Design review of a nanobody against ribonuclease VapC

The nanobody covered a mostly helical surface of ribonuclease VapC from the TACK group, where a hydrophobic patch was bordered by polar and charged side chains and short loops.

Target sequence: MRNWKREVAVLYLDANVFVFAAVNTEDLGDKARSIIRRIQLGEETAVTSALTWDEVFWAVKKHNMELAFEVCEAMMNLPNLEIISADKELALSALRLMRDCHLAPRDALHAATAIACDVDFVVTSDEHFSRVKELKVKGLE

Starting nanobody: QVQLQESGGGLVQAGGSLRLSCAASGSIRLMLSLTWYRQAPGKQREWVATMYRFRPTEYASSVEGRFTLSRDNAKNTVYLQMNSLKPEDTAVYYCNLVYAFNEYWGQGTQVTVSS

Predicted structure:
């Protein structure tokens, strides 16, 4: 038995996972909540960027401002989710991805973060992440 | 973080009424949805009714017109009023709350309808 092997998948979560889970009453919302529940239970672990809370807040406040605060606070307290600071090293990696993969700066920072964390999948509905060869993309459907 | 407690179950004769409660340990004012499910012995769990924040309340066809959802935000409680009960309504009733991005489940309450 090798105790150093990663026993569970590591996911990079797009902001829409949190948004759908918080406000969507249909199938995509159910799927998003299922992913978050597996992370809470430790069946998978997750990573996202410090920028992700801003995206989540903006999207949820369109429904209700008080809910946006509660969702973002719950995100900050989600077990087995690591939130990665955006530092200079990641920003420089993002600039390279912008040139190489034609990503917008925010997407490039998310992609750079996912690469740096060696995630197994990026969970997103954004087709642009498929331009990054180092990443495997997984949709919600 | 949020705990749910169902109550109000019991034994009732056919044609009778019961009111189930799903009480939450925190505010439900901003909930996305609260759903009642039921499960009879040897059967799969069955959807009964859902109260939404942004949509009209929905009921399974088997209970529509007999069951009514209501809420009391001051008590953090959703009620399922069950009228004209039938033996086929016998089941354990569970509530499910979706709040923020999490789902929460209660432990269930038994409803038994005798003929």
């Amino acid at each position: 038995m090798r105790n150093w092997k990663r026993e569970v998948a590591v996911l990079y979560l797009d902001a829409n996972v949190f948004v759908f889970a918080a406000v969507n009453t249909e199938d995509l919302g159910d799927k998003a909540r299922s992913i978050i529940r597996r992370i809470q239970l430790g069946e998978e672990t997750a990573v996202t960027s410090a920028l992700t809370w801003d995206e989540v807040f903006w999207a949820v406040k369109k429904h209700n401002m008080e809910l946006a605060f509660e969702v973002c606070e719950a995100m900050m307290n989600l077990p087995n989710l690591e939130i990665i600071s955006a530092d200079k090293e990641l920003a420089l990696s993002a600039l390279r991805l912008m040139r190489d993969c034609h990503l917008a700066p925010r997407d490039a920072l998310h992609a750079a973060t996912a690469i740096a964390c060696d995630v197994d999948f990026v969970v997103t509905s954004d087709e642009h992440f498929s331009r990054v060869k180092e990443l495997k993309v997984k949709g919600l459907e | 973080q949020v705990q749910l407690q169902e109550s109000g179950g019991g034994l009732v004769q056919a044609g009778g009424s019961l009111r189930l409660s799903c009480a939450a340990s925190g505010s439900i004012r901003l909930m996305l949805s609260l759903t009642w499910y039921r499960q009879a012995p040897g059967k799969q769990r069955e959807w009964v009714a859902t109260m939404y924040r942004f949509r009209p309340t929905e009921y399974a066809s088997s209970v529509e017109g007999r069951f009514t959802l209501s809420r009391d935000n001051a008590k953090n409680t959703v009620y399922l009023q069950m009228n004209s009960l039938k033996p086929e309504d016998t089941a354990v009733y569970y509530c499910n709350l979706v709040y923020a991005f999490n789902e929460y489940w209660g432990q269930g309450t038994q409803v038994t309808v005798s003929s």

All structures and outcomes here came from computed predictions of the interface, not from measurements of structure or affinity. Residues are numbered sequentially along each chain, without an antibody numbering scheme.

At the start, the binder's CDR3 set Phe101 into the hydrophobic patch and Ala100 against target Val71. Binder Tyr99 and Asn102 hydrogen-bonded to target Glu70 and Gln40, respectively, while binder Val98 and Glu103 met target Arg33. CDR1 and CDR2 lay around target Thr25, and CDR1 also reached target Glu66, which formed a salt bridge with binder Arg29. Each round modified the incumbent, the best nanobody so far.

Round 1 changed leucine 30 to asparagine in CDR1, and the variant ranked lower than the starting design. Leucine had rested against target Glu66 and Leu67, whereas the variant could not be placed reliably. Losing that nonpolar contact may have been costly in this sequence background.

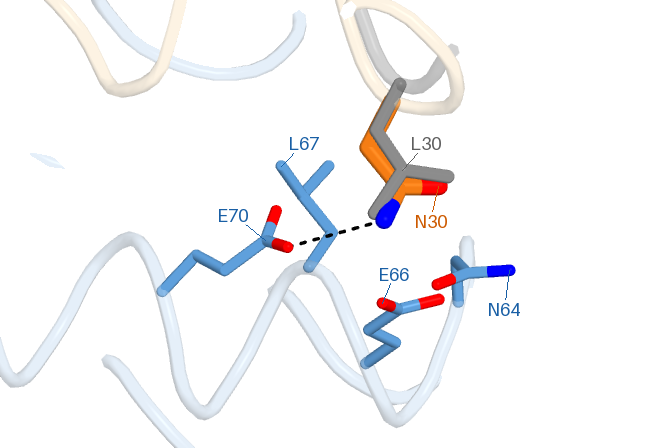
Leucine 30 to asparagine, with the old side chain in gray, the new one in orange, and target Asn64, Glu66, Leu67 and Glu70 in blue. The close-ups each come from a single predicted structure, whose polar contacts are dashed; a bond that most other predictions lack is treated as absent in the text.

Round 2, alanine 100 to leucine in CDR3, was predicted to boost binding. Alanine had touched only target Val71, but leucine also reached Glu70, suggesting that it covered this helix better. Elsewhere, binder Leu30 gained packing against target Glu70 as binder Tyr99 lost it, and binder Phe54 met target His63. This variant became the incumbent.

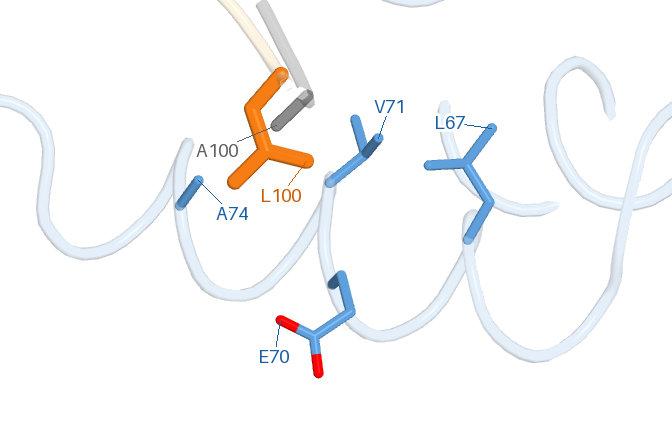
Alanine 100 to leucine, beside target Leu67, Glu70, Val71 and Ala74.

Round 3 combined leucine 30 to valine with arginine 53 to lysine in CDR2, and predicted affinity fell sharply. Leu30 had spanned target Glu66, Leu67 and Glu70, while Arg53 only grazed target Asn64. No dependable pose emerged. The shorter valine may have lacked reach, but the two effects could not be separated.

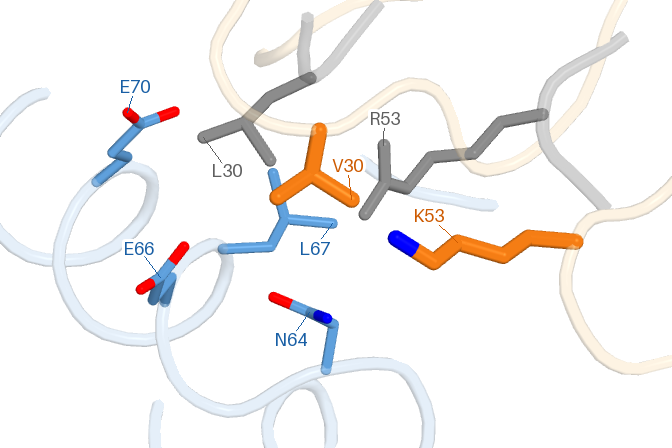
Leucine 30 to valine and arginine 53 to lysine, near target Asn64, Glu66, Leu67 and Glu70.

Round 4 changed leucine 100 to valine and left the ranking essentially level. Valine kept the contact with target Val71 and gave up the one with Glu70, which therefore seemed dispensable at this position. The incumbent retained leucine.

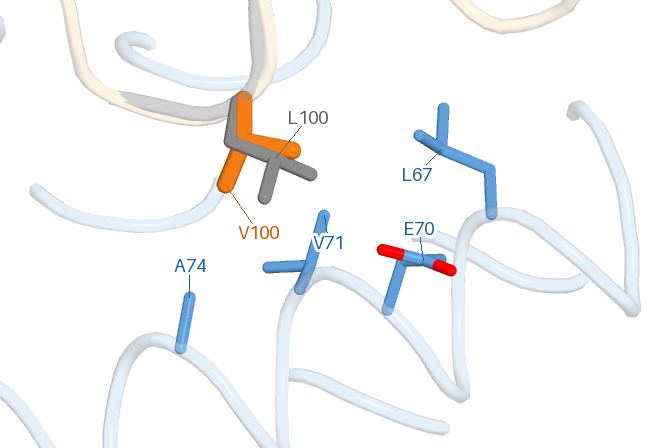
Leucine 100 to valine, facing target Leu67, Glu70, Val71 and Ala74.

In round 5, leucine 32 to phenylalanine in CDR1 and arginine 55 to tyrosine in CDR2 underperformed badly in silico. Leu32 had lain against target Val23 and Thr25, and Arg55 had made a hydrogen bond to target Thr25 and a salt bridge with Glu26. The variant's placement was uncertain. The rings may have crowded this loop, and tyrosine lacked the charge to pair with glutamate.

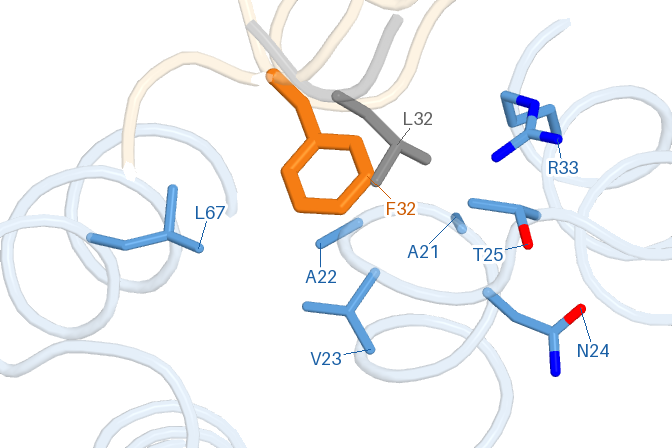
Leucine 32 to phenylalanine, among target residues including Ala22, Val23 and Thr25.

Round 6 changed tyrosine 99 to serine and phenylalanine 101 to isoleucine, with a strongly negative predicted effect. Tyr99 only brushed target Glu70 in the incumbent, but Phe101 nestled among target Phe18, Ala21, Ile36, Val71, Ala74 and Met75. The model found no convincing arrangement for the variant. Isoleucine plausibly underfilled the patch, although the serine may also have contributed.

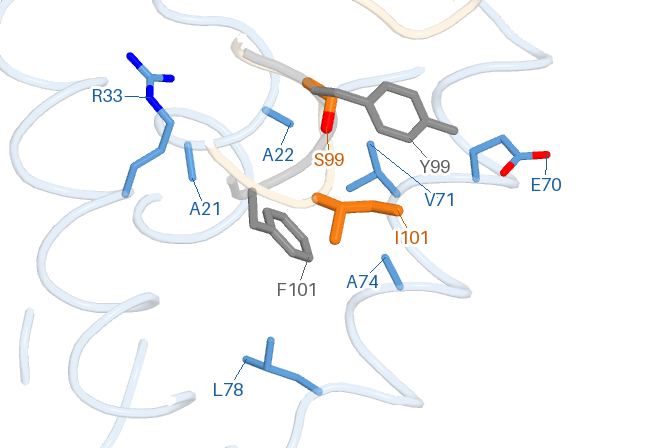
Phenylalanine 101 to isoleucine and tyrosine 99 to serine, laid onto the earlier design's pose near target Ala21, Glu70, Val71 and Ala74.

Round 7 paired phenylalanine 101 to tyrosine with glutamate 103 to valine, and ranked far lower. Glu103, initially salt-bridged to target Arg33, had no stable contact by this stage. Suspicion therefore fell on bringing a hydroxyl into the nonpolar surroundings of Phe101, though the paired substitutions and an unresolved pose left this unproven.

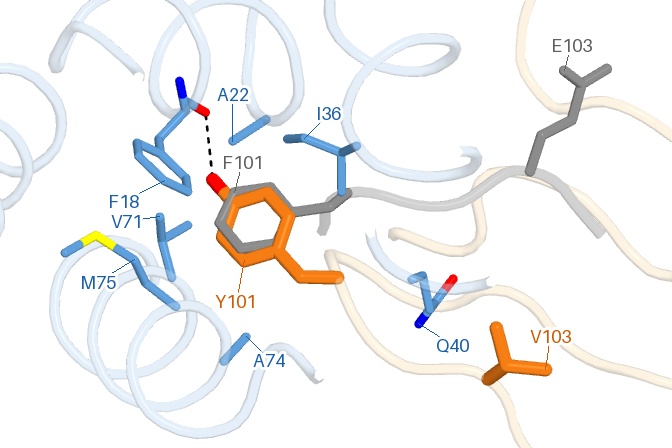
Phenylalanine 101 to tyrosine and glutamate 103 to valine, with target Phe18, Ile36, Gln40, Val71 and Met75.

Round 8, tyrosine 52 to lysine in CDR2 with leucine 100 to phenylalanine, was predicted to diminish binding greatly. Tyr52 had leaned on target Thr25, and Leu100 on target Glu70 and Val71. New contacts could not be assigned with confidence. Either losing the ring at 52 or forcing one in at 100 could have spoiled the fit.

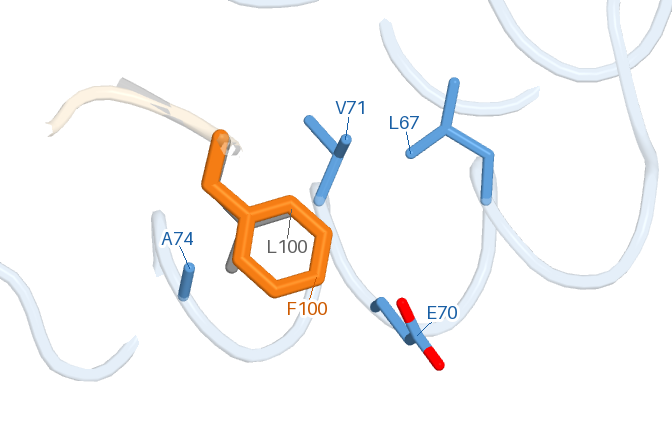
Leucine 100 to phenylalanine, next to target Leu67, Glu70, Val71 and Ala74.

Round 9 joined leucine 30 to histidine with leucine 100 to phenylalanine, and predicted affinity again fell steeply. Both leucines had lined the target helix around Glu70, and the variant had no well-defined pose. Phe100 was common to this round and the previous one, hinting that it was too bulky, but it was never tested alone.

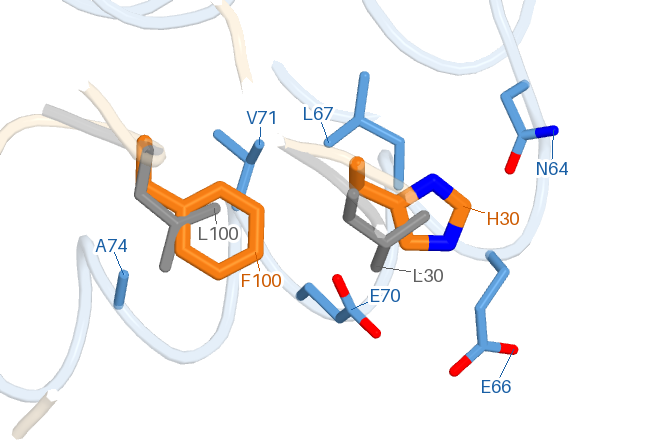
Leucine 100 to phenylalanine and leucine 30 to histidine, along target Glu66, Leu67, Glu70 and Val71.

In round 10, leucine 30 to asparagine together with arginine 53 to leucine outperformed the incumbent in silico, and both were carried forward. Asn30 gave up leucine's contact with target Glu66, still lay against Leu67 and Glu70, and added hydrogen bonds to Asn64 and Glu70. Position 53 remained marginal, skimming target Leu67 instead of Asn64. The same asparagine had ranked lower in round 1, so its value apparently depended on binder Leu53, Leu100 or both.

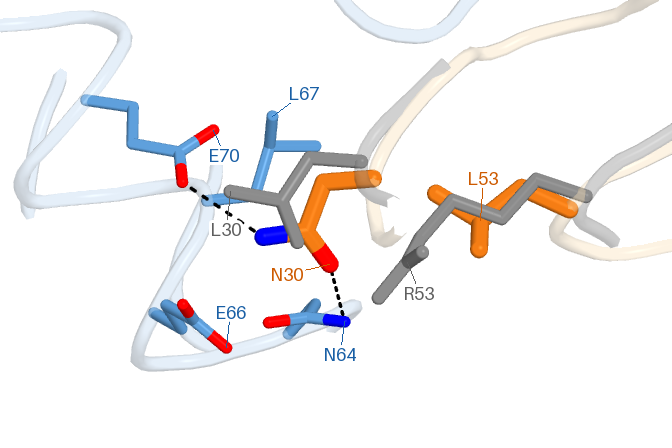
Leucine 30 to asparagine and arginine 53 to leucine, beside target Asn64, Glu66, Leu67 and Glu70.

Round 11 changed leucine 100 to glutamine, and the predicted effect was strongly negative. Glutamine touched target Ala74 in place of Glu70 and Val71. Since leucine and valine had both kept the Val71 contact, the position appeared to need nonpolar packing there that an amide did not supply.

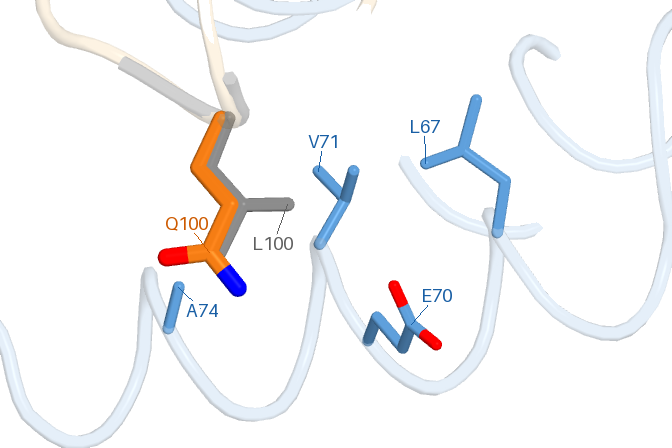
Leucine 100 to glutamine, near target Leu67, Glu70, Val71 and Ala74.

Round 12 brought arginine 55 to lysine and, in CDR3, valine 98 to isoleucine; the pair ranked higher and entered the incumbent. Lysine lost arginine's hydrogen bond to target Thr25 and only lightly touched Thr25 and Glu26. Isoleucine sat against target Arg33, as valine had. These contacts did not explain the gain.

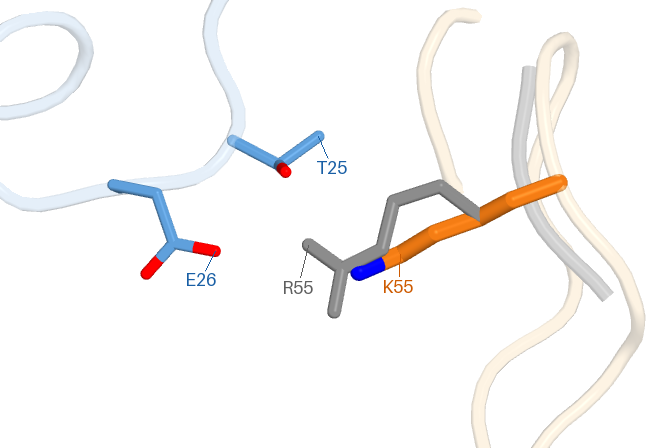
Arginine 55 to lysine, beside target Thr25 and Glu26.

Round 13, asparagine 102 to leucine in CDR3, was predicted to diminish binding. Leucine still touched target Gln40 but could not reproduce asparagine's hydrogen bond, suggesting that this edge of the patch preferred a polar partner. Asn102 stayed.

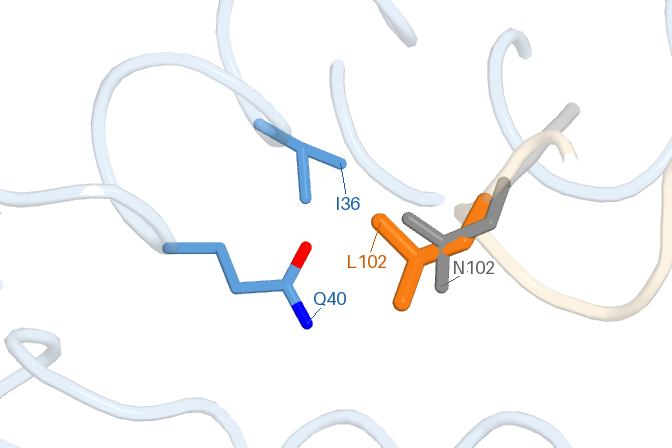
Asparagine 102 to leucine, with target Ile36 and Gln40.

Round 14 combined leucine 100 to valine with phenylalanine 101 to tryptophan, and predicted affinity rose, giving a new incumbent. Tryptophan kept all of phenylalanine's contacts and extended to target Arg33, while valine held target Val71 and released Glu70. Binder Leu32 gained packing against target Ala22, and binder Tyr99 against Glu70. Binder Asn30 left Glu70 and re-formed its hydrogen bond to target Asn64. Valine had been neutral in round 4, so the larger ring was the likelier contributor, though valine may have made room for it.

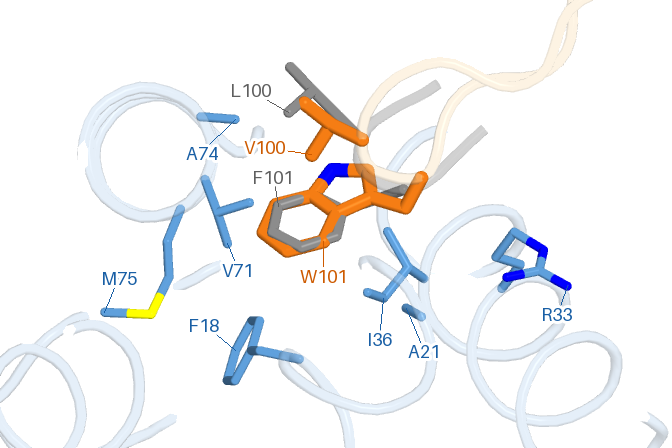
Phenylalanine 101 to tryptophan and leucine 100 to valine, among target Phe18, Ala21, Arg33, Ile36, Val71, Ala74 and Met75.

In round 15, asparagine 30 to aspartate and tyrosine 99 to asparagine underperformed by a wide margin in silico. Asn30 had hydrogen-bonded to target Asn64, and Tyr99 had both hydrogen-bonded to and lain against target Glu70. The variant could not be positioned reliably. Aspartate may have been repelled by target Glu66 and Glu70, and the shorter residue at 99 may have fallen short of its partner.

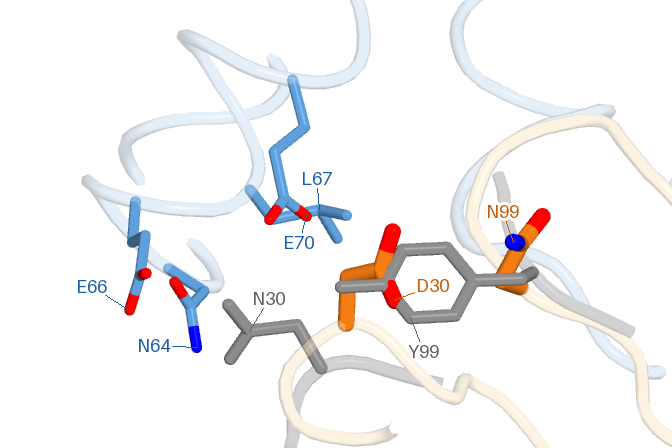
Asparagine 30 to aspartate and tyrosine 99 to asparagine, laid onto the earlier design's pose beside target Asn64, Glu66, Leu67 and Glu70.

Round 16 changed asparagine 30 to glycine and leucine 32 to alanine, and the variant ranked much lower. Glycine lost the hydrogen bond to target Asn64 and scarcely reached Leu67, while alanine only grazed target Ala22, Val23 and Thr25, which leucine had covered. Binder Arg29 also lost its salt bridge to target Glu66, and binder Phe54 came away from target Asn64 and Leu67. Trimming CDR1 seemed to loosen its neighbours as well.

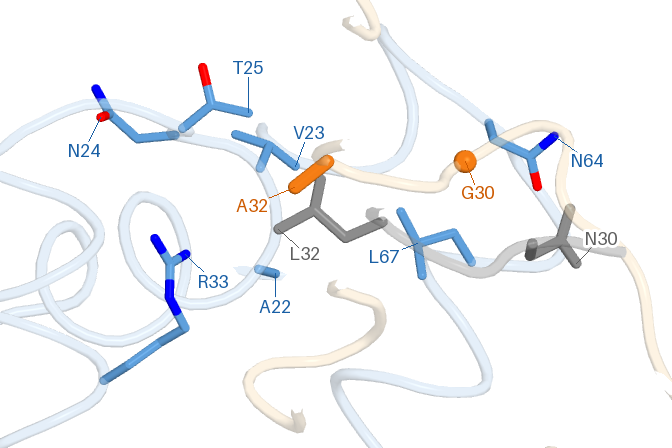
Leucine 32 to alanine and asparagine 30 to glycine, near target Ala22, Val23, Thr25, Asn64 and Leu67.

The round 14 design was the best overall, ranking far above the start with a confidently predicted interface. Its substitutions left it with Asn30, Leu53, Lys55, Ile98, Val100 and Trp101.

Final nanobody: QVQLQESGGGLVQAGGSLRLSCAASGSIRNMLSLTWYRQAPGKQREWVATMYLFKPTEYASSVEGRFTLSRDNAKNTVYLQMNSLKPEDTAVYYCNLIYVWNEYWGQGTQVTVSS

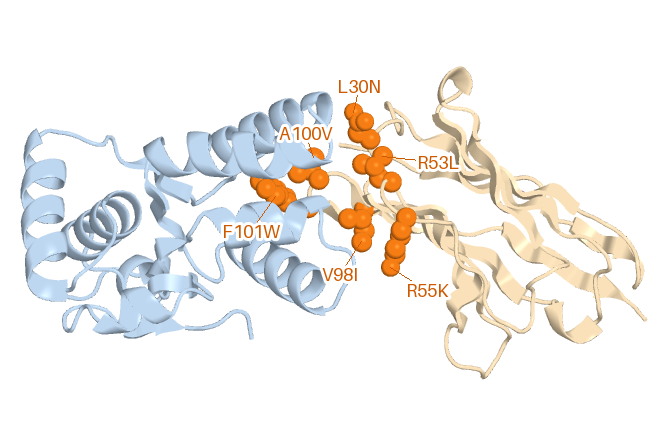
The whole final complex, with the target in pale blue, the binder in pale orange, and side chains that differ from the start as orange spheres.

For this target, the predictions favored a large hydrophobic aromatic at binder position 101, tryptophan in the best design, filling the patch formed by target Phe18, Ala21, Ile36, Val71, Ala74 and Met75. Beside it they favored valine or leucine at 100 against target Val71. Further packing came from binder Leu32 and Tyr52 around target Thr25, and from binder Phe54 against target Val23, His63, Asn64 and Leu67.

Around the rim they favored complementary polar groups. Binder Arg29 and Lys55 paired with target Glu66 and Glu26, and binder Asn30, Tyr99 and Asn102 hydrogen-bonded to target Asn64, Glu70 and Gln40, respectively, although Asn30 depended on its background. The clearest choices to avoid were glutamine at 100 and leucine at 102. On the less direct evidence of paired substitutions, the predictions also disfavored phenylalanine at 100, isoleucine or tyrosine at 101, short polar residues at 99, an acid at 30, and either shrinking or enlarging Leu32.